Mutating a nanobody against acyl carrier protein

The target was acyl carrier protein from Bacteroidota: MENKTNQRTLYKVLRKTGVRRDRIKLEASFTDDLNFDQVDWALFVFYLEGLFKIQLEDQEITELSLVNDTLEIVNKRTKVEFS

The starting nanobody, numbered sequentially along its chain, was: EVQLVESGGGQVETGGSLRLSCQASGSSFSKYAMAWFRQRPGKEREFVATINAKGTSITYGSSVKGRFTISRDNAKSTVYLQMNSLKPEDTAVYYCYAFRNRAFSWGQGTQVTVSS

A model of the two together, with the target as the first chain:
Amino acid sequence: MENKTNQRTLYKVLRKTGVRRDRIKLEASFTDDLNFDQVDWALFVFYLEGLFKIQLEDQEITELSLVNDTLEIVNKRTKVEFS
Amino acid sequence: EVQLVESGGGQVETGGSLRLSCQASGSSFSKYAMAWFRQRPGKEREFVATINAKGTSITYGSSVKGRFTISRDNAKSTVYLQMNSLKPEDTAVYYCYAFRNRAFSWGQGTQVTVSS
């Protein structure tokens, strides 16, 4: 139960970015498995911040490698925001 | 770091055309992906069009495909949005967006108003 809503929202972010449903997995690499180019990254960051209502630091975005890395970040942010 | 200034907004009748410009300053423009987003009254900001640094990869939002054209002139550090066949639902603040190395910048926006 803990992160399933965030996972569903993250998968929606990926679909809005243009990733096919059958390629979306937590272990997928943005560059190696999903073939993100410059446009894909721009859209992904836009939809990620919009759907989660967060603002990521540039360093956090630069460090993203796997889809799961993103899920870890949003899980931390959404729990802190309920204070 | 790049600073963006939009221009070319204004009021136009349904069926008309406008061309928006976004002038970039600060960093090397030719290395940025550029995009246009818009925020219609009472709505969240939505994707309009994007173009990669080389100009070889372009994507449009479904509501503007076939009517709007994004282009860039790297020598002038400028991205354009040619808007044709305008409809009242295209009324929005249009924002320029630059993306490089997973960092981004927004312009302050330019108002487009399409009247009946």
């Amino acid at each position: 139960m803990e992160n399933k809503t965030n996972q569903r929202t993250l998968y929606k972010v990926l679909r809005k970015t243009g990733v096919r449903r059958d390629r979306i997995k937590l272990e997928a690499s943005f560059t190696d498995d999903l073939n993100f180019d410059q446009v894909d990254w721009a859209l992904f960051v836009f939809y990620l911040e919009g759907l989660f209502k967060i603002q990521l630091e540039d360093q956090e975005i630069t460090e993203l490698s796997l889809v799961n890395d993103t899920l870890e970040i949003v899980n931390k942010r959404t729990k802190v925001e309920f204070s | 770091e790049v600073q963006l200034v939009e221009s070319g907004g204004g009021q136009v009748e349904t069926g008309g055309s406008l061309r928006l410009s976004c002038q970039a300053s600060g960093s090397s423009f030719s290395k940025y992906a550029m995009a246009w987003f818009r925020q219609r009254p009472g709505k969240e900001r939505e994707f309009v069009a994007t173009i990669n640094a080389k100009g070889t990869s372009i994507t449009y939002g479904s509501s503007v495909k076939g009517r709007f054209t994004i282009s860039r002139d790297n020598a002038k550090s400028t991205v354009y949005l040619q808007m044709n066949s305008l409809k009242p639902e295209d009324t929005a603040v249009y924002y320029c967006y630059a993306f490089r190395n997973r960092a981004f910048s927004w312009g302050q926006g330019t108002q487009v108003t399409v009247s009946s």

All structures and binding effects here were computed, so experiments might show something different.

The binder bearing N101T was predicted to stick to the target worse than the starting design, which served as the first template. Asn101, in the binder's CDR3 loop, had only grazed target Thr62, and the threonine variant could not be placed on the target with confidence. So faint a contact did not explain the loss, and the template was kept.

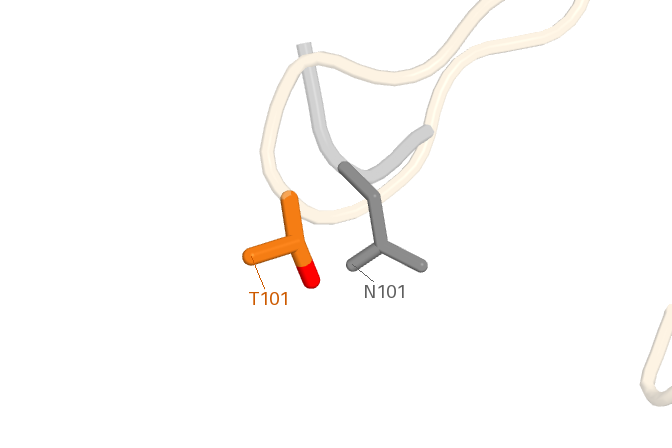
N101T is shown with the old side chain in gray and the new one in orange, with no target residue (blue in close-ups) near enough to be drawn. Dashes in these pictures mark polar contacts in a single prediction; the text counts only contacts that most of the models share.

The F99D variant was expected to bind less tightly than the template. Phe99 in CDR3 had rested against Trp41, Ala42 and Val45 on a target helix, while its backbone hydrogen-bonded to target Gln38. No reliable complex emerged with aspartate, probably because a short, charged side chain made a poor partner for this hydrophobic patch. Phe99 stayed.

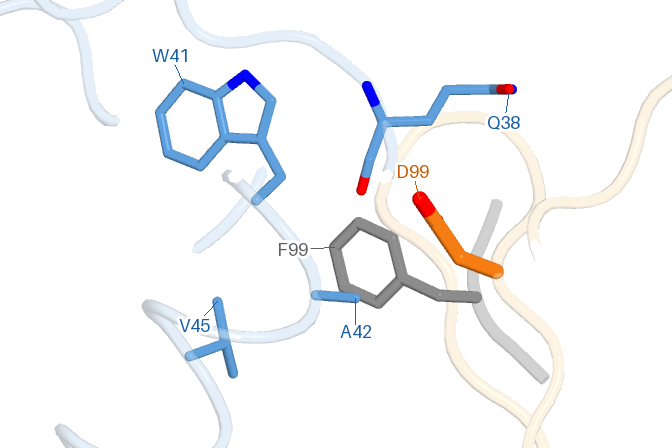
F99D is shown with target Gln38, Trp41, Ala42 and Val45.

Against the template, the F99I variant lost on predicted affinity. Isoleucine kept the position hydrophobic, yet the binding mode was again uncertain, and the mutation was dropped. This suggested that greasiness alone was not enough: a branched side chain might not cover target Trp41, Ala42 and Val45 as the flat phenyl ring had.

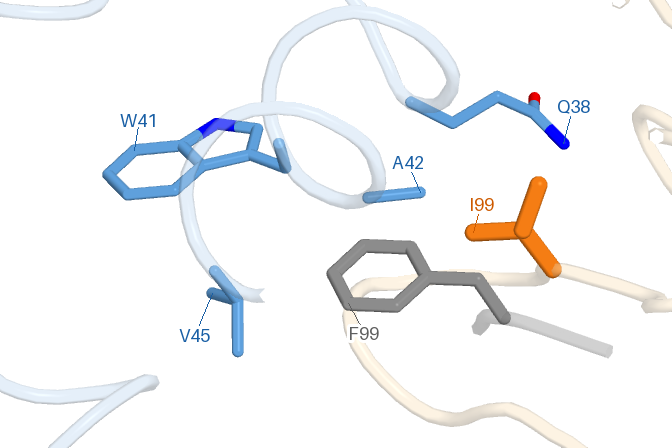
F99I appears beside target Gln38, Trp41, Ala42 and Val45.

With Y32L/N52Y/S57F, the binder's modelled hold on the target became looser. All three original residues had made only glancing contacts: Tyr32 in CDR1 with target Gln38, Asn52 in CDR2 with Gln38 and Val39, and Ser57 in CDR2 with Asp37 and Val39. Two new rings may have crowded CDR2, but the variant gave no dependable structure and no single mutation could be blamed. None was kept.

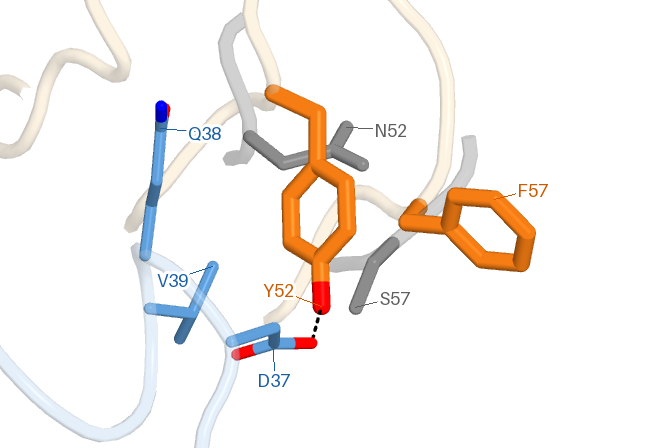
N52Y and S57F are shown with target Asp37, Gln38 and Val39.

The binder carrying S57A was computed to stick less well than the template. Alanine removed the hydroxyl from a serine lying at the edge of target Asp37 and Val39, and the binder's placement became unclear. A polar group may have been useful near the acidic Asp37, although the original contact was slight. The template was unchanged.

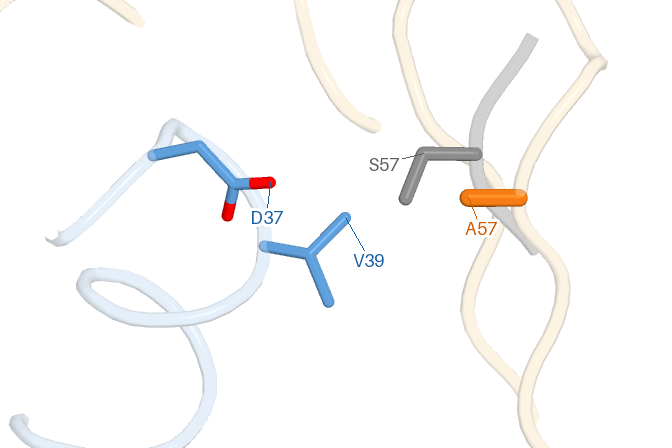
S57A is drawn next to target Asp37 and Val39.

The A33R variant was predicted to bind far less tightly than the template. Ala33 in CDR1 had set its methyl group against target Gln38. With arginine, no convincing bound arrangement was found, plausibly because a long, charged side chain could not fit where a methyl had sat. Alanine was retained.

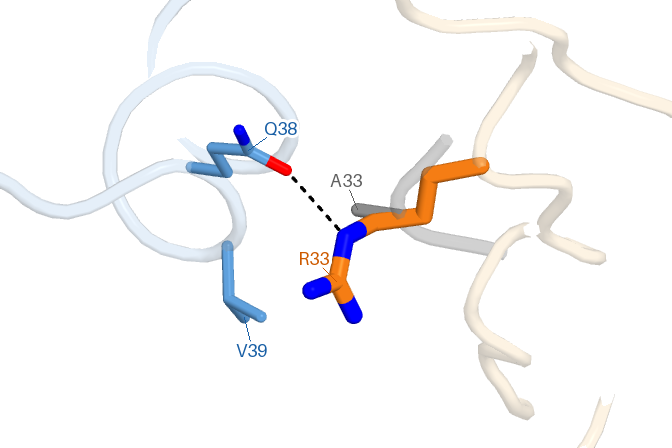
A33R is shown with target Gln38 and Val39.

Against the template, Y32R/A53V/R102V lost heavily on computed affinity. Arg102 in CDR3 had lain against target Trp41, Ile61 and Thr62 and hydrogen-bonded to the backbone of Thr62 and Leu64. The backbone of Ala53 in CDR2 had bonded to target Gln38, which binder Tyr32 only brushed. The variant had no trustworthy pose and was discarded. Valine's inability to replace the arginine's hydrogen bonds was a likely cause, though the three effects could not be separated.

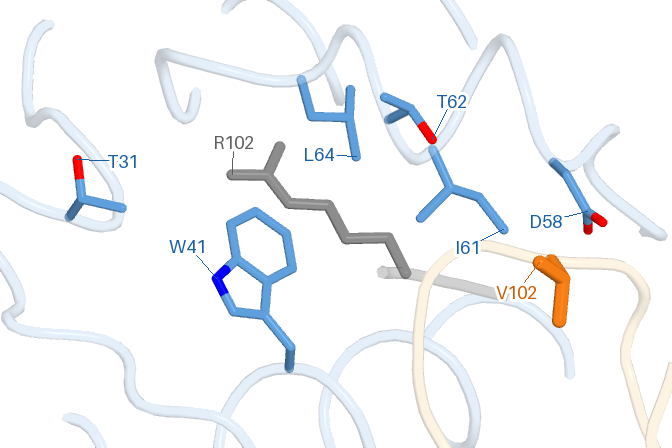
R102V is shown, with the variant laid onto the earlier design's pose, among target residues including Trp41, Ile61, Thr62 and Leu64.

With A53S/N101R/F104Y, the binder's predicted hold became tighter. Ser53 kept the backbone hydrogen bond to target Gln38 and added one through its side chain. Where Asn101 had hardly reached the target, Arg101 lay against Trp41, Ile61 and Thr62 and hydrogen-bonded to the backbone of Ile61, Thr62 and Leu64, while neighboring binder Arg102 lost its packing against Thr62. In CDR3, Phe104 had contacted target Val45 and Glu49, whereas Tyr104 leaned on Glu49 and hydrogen-bonded to it.

Each mutation thus supplied a hydrogen-bond donor near a target acceptor, which may explain the gain, but none could be credited alone. This variant became the template.

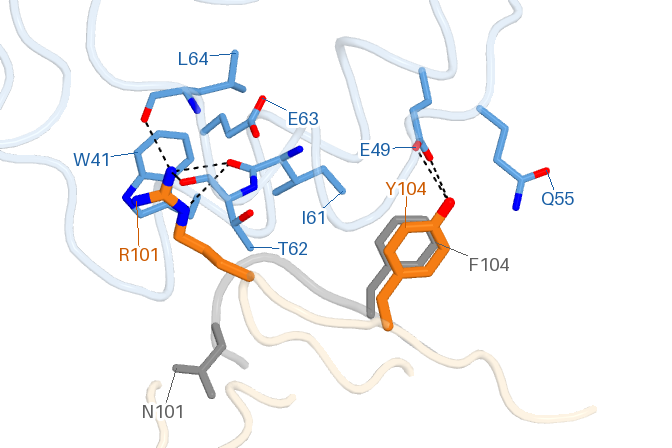
N101R and F104Y are shown with target residues including Trp41, Glu49, Ile61, Thr62 and Leu64.

The binder bearing T50Y was expected to stick far worse than the new template. Thr50 in CDR2 had sat against target Val39, and with tyrosine the complex could not be modelled reliably. The large ring probably needed more room than the helix surface left, so threonine was kept.

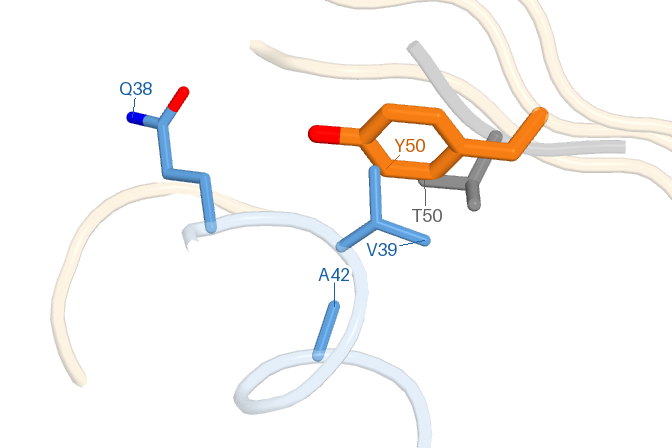
T50Y appears with target Gln38, Val39 and Ala42.

The N52S/S53L/R101V variant was modelled as binding much less tightly than the template. Binder Asn52 had made only marginal contacts, but leucine could not reproduce the side-chain bond from Ser53 to target Gln38, nor valine the bonds from Arg101 to the backbone of target Ile61, Thr62 and Leu64. No clear pose was obtained. Losing these polar contacts plausibly mattered, in unknown proportions, and the mutations were set aside.

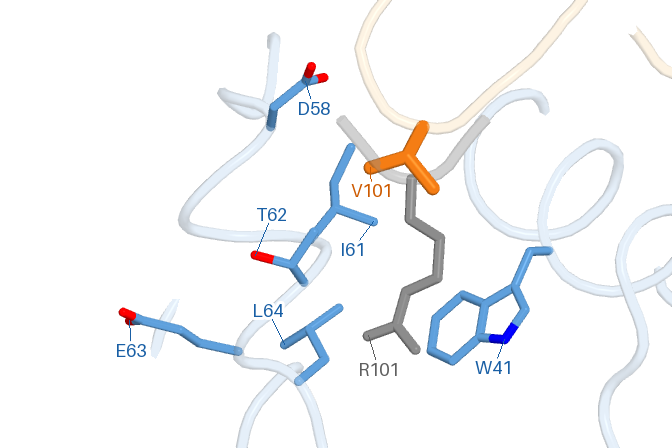
R101V is drawn with target residues including Trp41, Ile61, Thr62 and Leu64.

Compared with the template, Y97R/F99W/Y104H lost on predicted affinity. In CDR3, Tyr97 had only skimmed target Ala42 in this template, and Arg97 made similarly faint contact with Phe46 and Glu49. Trp99 covered the same hydrophobic patch as phenylalanine. His104 hydrogen-bonded to target Asp58 but gave up the tyrosine's contacts with Glu49, and binder Arg101 no longer rested on target Ile61. These losses may have outweighed the new bond, though no mutation was tested alone. The template stood.

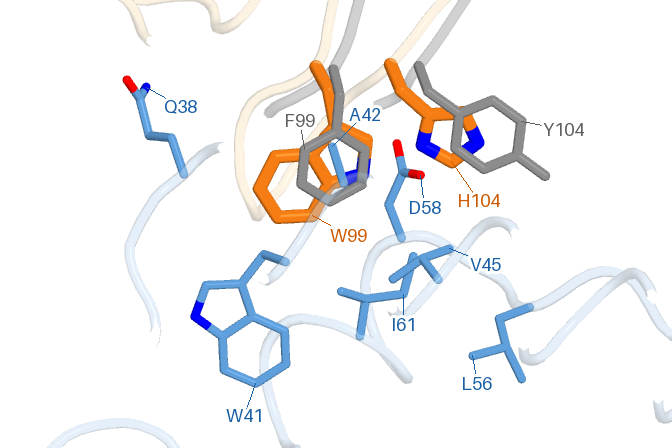
F99W and Y104H are shown with target residues including Trp41, Ala42, Val45 and Asp58.

With A103G, the binder's computed hold became far tighter. Residue 103 in CDR3 scarcely touched target Asp58 either before or after, and the differences appeared in its neighbors. Binder Arg101 exchanged packing against target Thr62 for a hydrogen bond to it from its own backbone, and binder Tyr104 gained contact with target Ile61. Glycine can adopt backbone angles unfavorable to alanine, so it may have let the loop settle more snugly. This variant became the template.

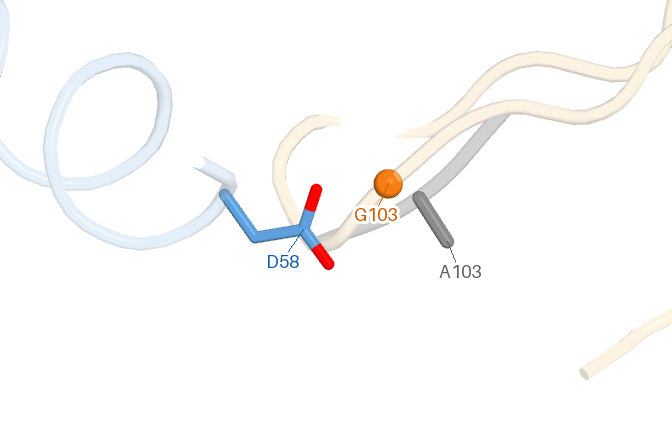
A103G is shown near target Asp58.

The binder carrying Y32I was predicted to stick worse than this template. Isoleucine, like tyrosine, merely brushed target Gln38. Elsewhere, a salt bridge seen in the starting design, between binder Glu44 and target Lys53, reappeared. The contacts did not account for the decline, and Tyr32 was kept.

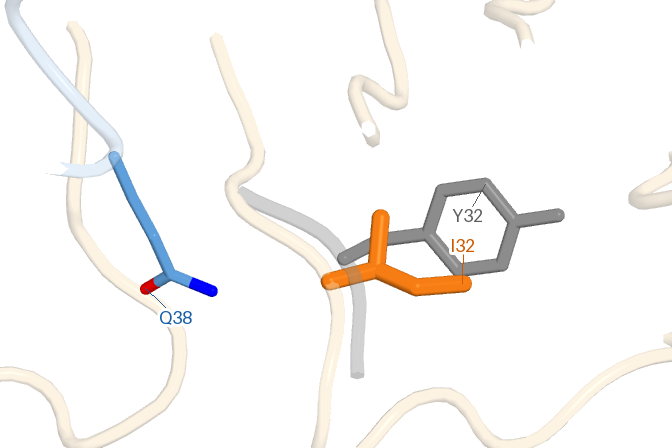
Y32I is drawn beside target Gln38.

The F99Y variant was expected to bind far less tightly than the template. Tyr99 still lay against target Trp41, Ala42 and Val45, but the backbone of binder Arg101 lost its hydrogen bond to target Thr62. The added hydroxyl may have been costly to bury or may have nudged CDR3 out of position. As with aspartate and isoleucine, the result pointed to a site suited to a plain phenyl ring, and Phe99 remained.

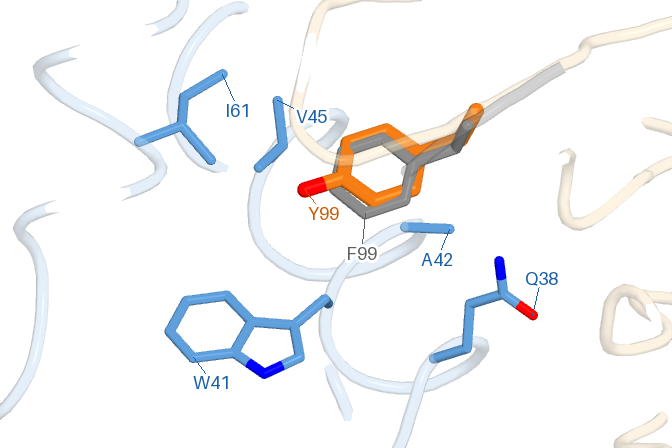
F99Y appears with target Gln38, Trp41, Ala42, Val45 and Ile61.

Against the template, the S57R variant won on predicted affinity. In this template, Ser57 had hydrogen-bonded to target Asp37. Arg57 stretched along Asp37 and Val39 and formed salt bridges with both Asp37 and Asp40, and the bridge from binder Glu44 to target Lys53 also returned. A long, positive side chain apparently suited this acidic patch, consistent with the poorer results for alanine and for the variant containing phenylalanine here. S57R was carried into the template.

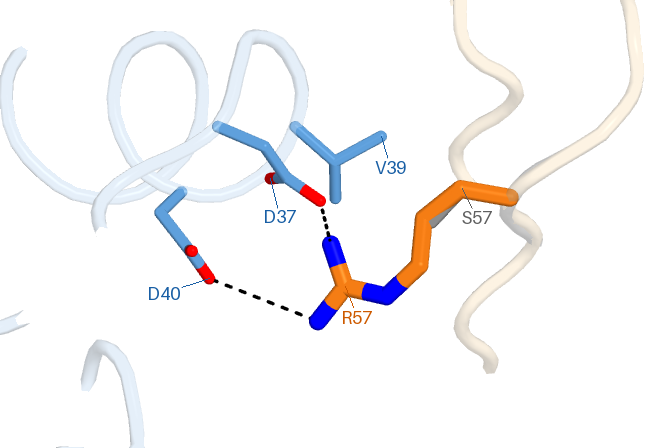
S57R is shown with target Asp37, Val39 and Asp40.

With I51F/N52Y/F99H, the binder's modelled hold became far looser. In CDR2, Ile51 had just reached target Val39, and Asn52 had grazed Gln38 and Val39, while Phe99 in CDR3 had covered the hydrophobic patch. The variant could not be positioned with any certainty and was not adopted. A polar histidine probably fitted that patch poorly, although the two bulkier CDR2 residues may also have contributed.

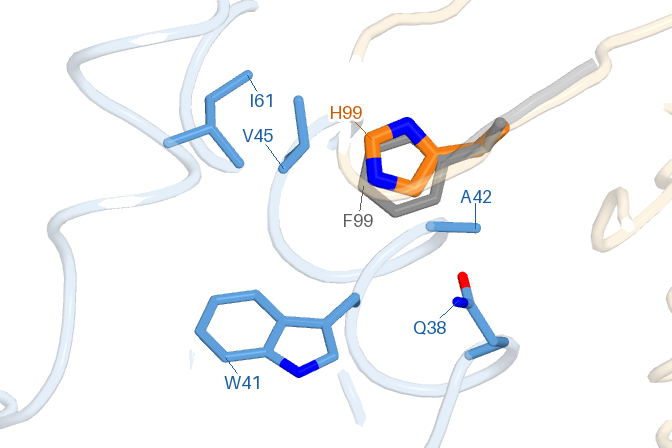
F99H is drawn with target Gln38, Trp41, Ala42, Val45 and Ile61.

The best design overall carried A53S/S57R/N101R/A103G/F104Y. It had a confidently modelled interface and was predicted to bind far better than the starting nanobody.

Its sequence was: EVQLVESGGGQVETGGSLRLSCQASGSSFSKYAMAWFRQRPGKEREFVATINSKGTRITYGSSVKGRFTISRDNAKSTVYLQMNSLKPEDTAVYYCYAFRRRGYSWGQGTQVTVSS

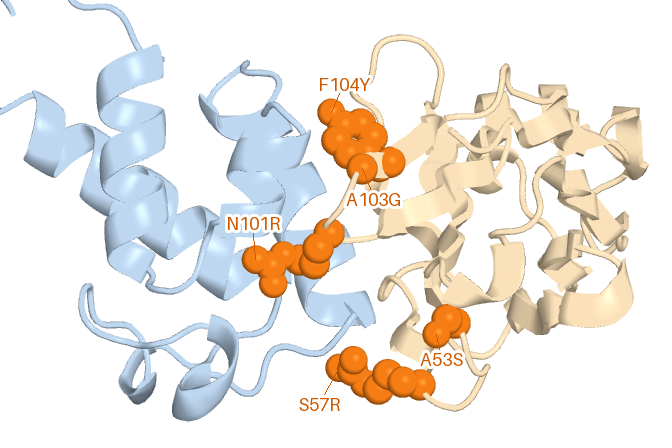
The whole final complex is shown with the target in pale blue, the binder in pale orange and the side chains that differ from the start as orange spheres.

The predictions favored a binder that covered the target's hydrophobic helix face and made polar contacts around it. Binder Phe99 lay over target Trp41, Ala42 and Val45, and every variant that replaced it fared worse. Framework residues, which were never mutated, extended the interface: Phe37, Arg45 and Trp106 met target Phe46, Phe47 met target Leu43, and Glu44 paired with target Lys53.

Around that core, the models favored arginine at binder position 57 for target Asp37 and Asp40, and glycine at 103, probably for the shape it allowed CDR3. They also favored three hydrogen-bond donors, introduced only as a set: Ser53 for target Gln38, Arg101 for the target backbone at Ile61, Thr62 and Leu64, and Tyr104 for target Glu49.

The predictions argued against large side chains in place of binder Ala33 and Thr50, which sat close against target Gln38 and Val39, and against combinations that traded a hydrogen-bonding CDR3 arginine for valine. They also favored keeping Tyr32 despite its faint contact, and avoiding even one added hydroxyl on Phe99.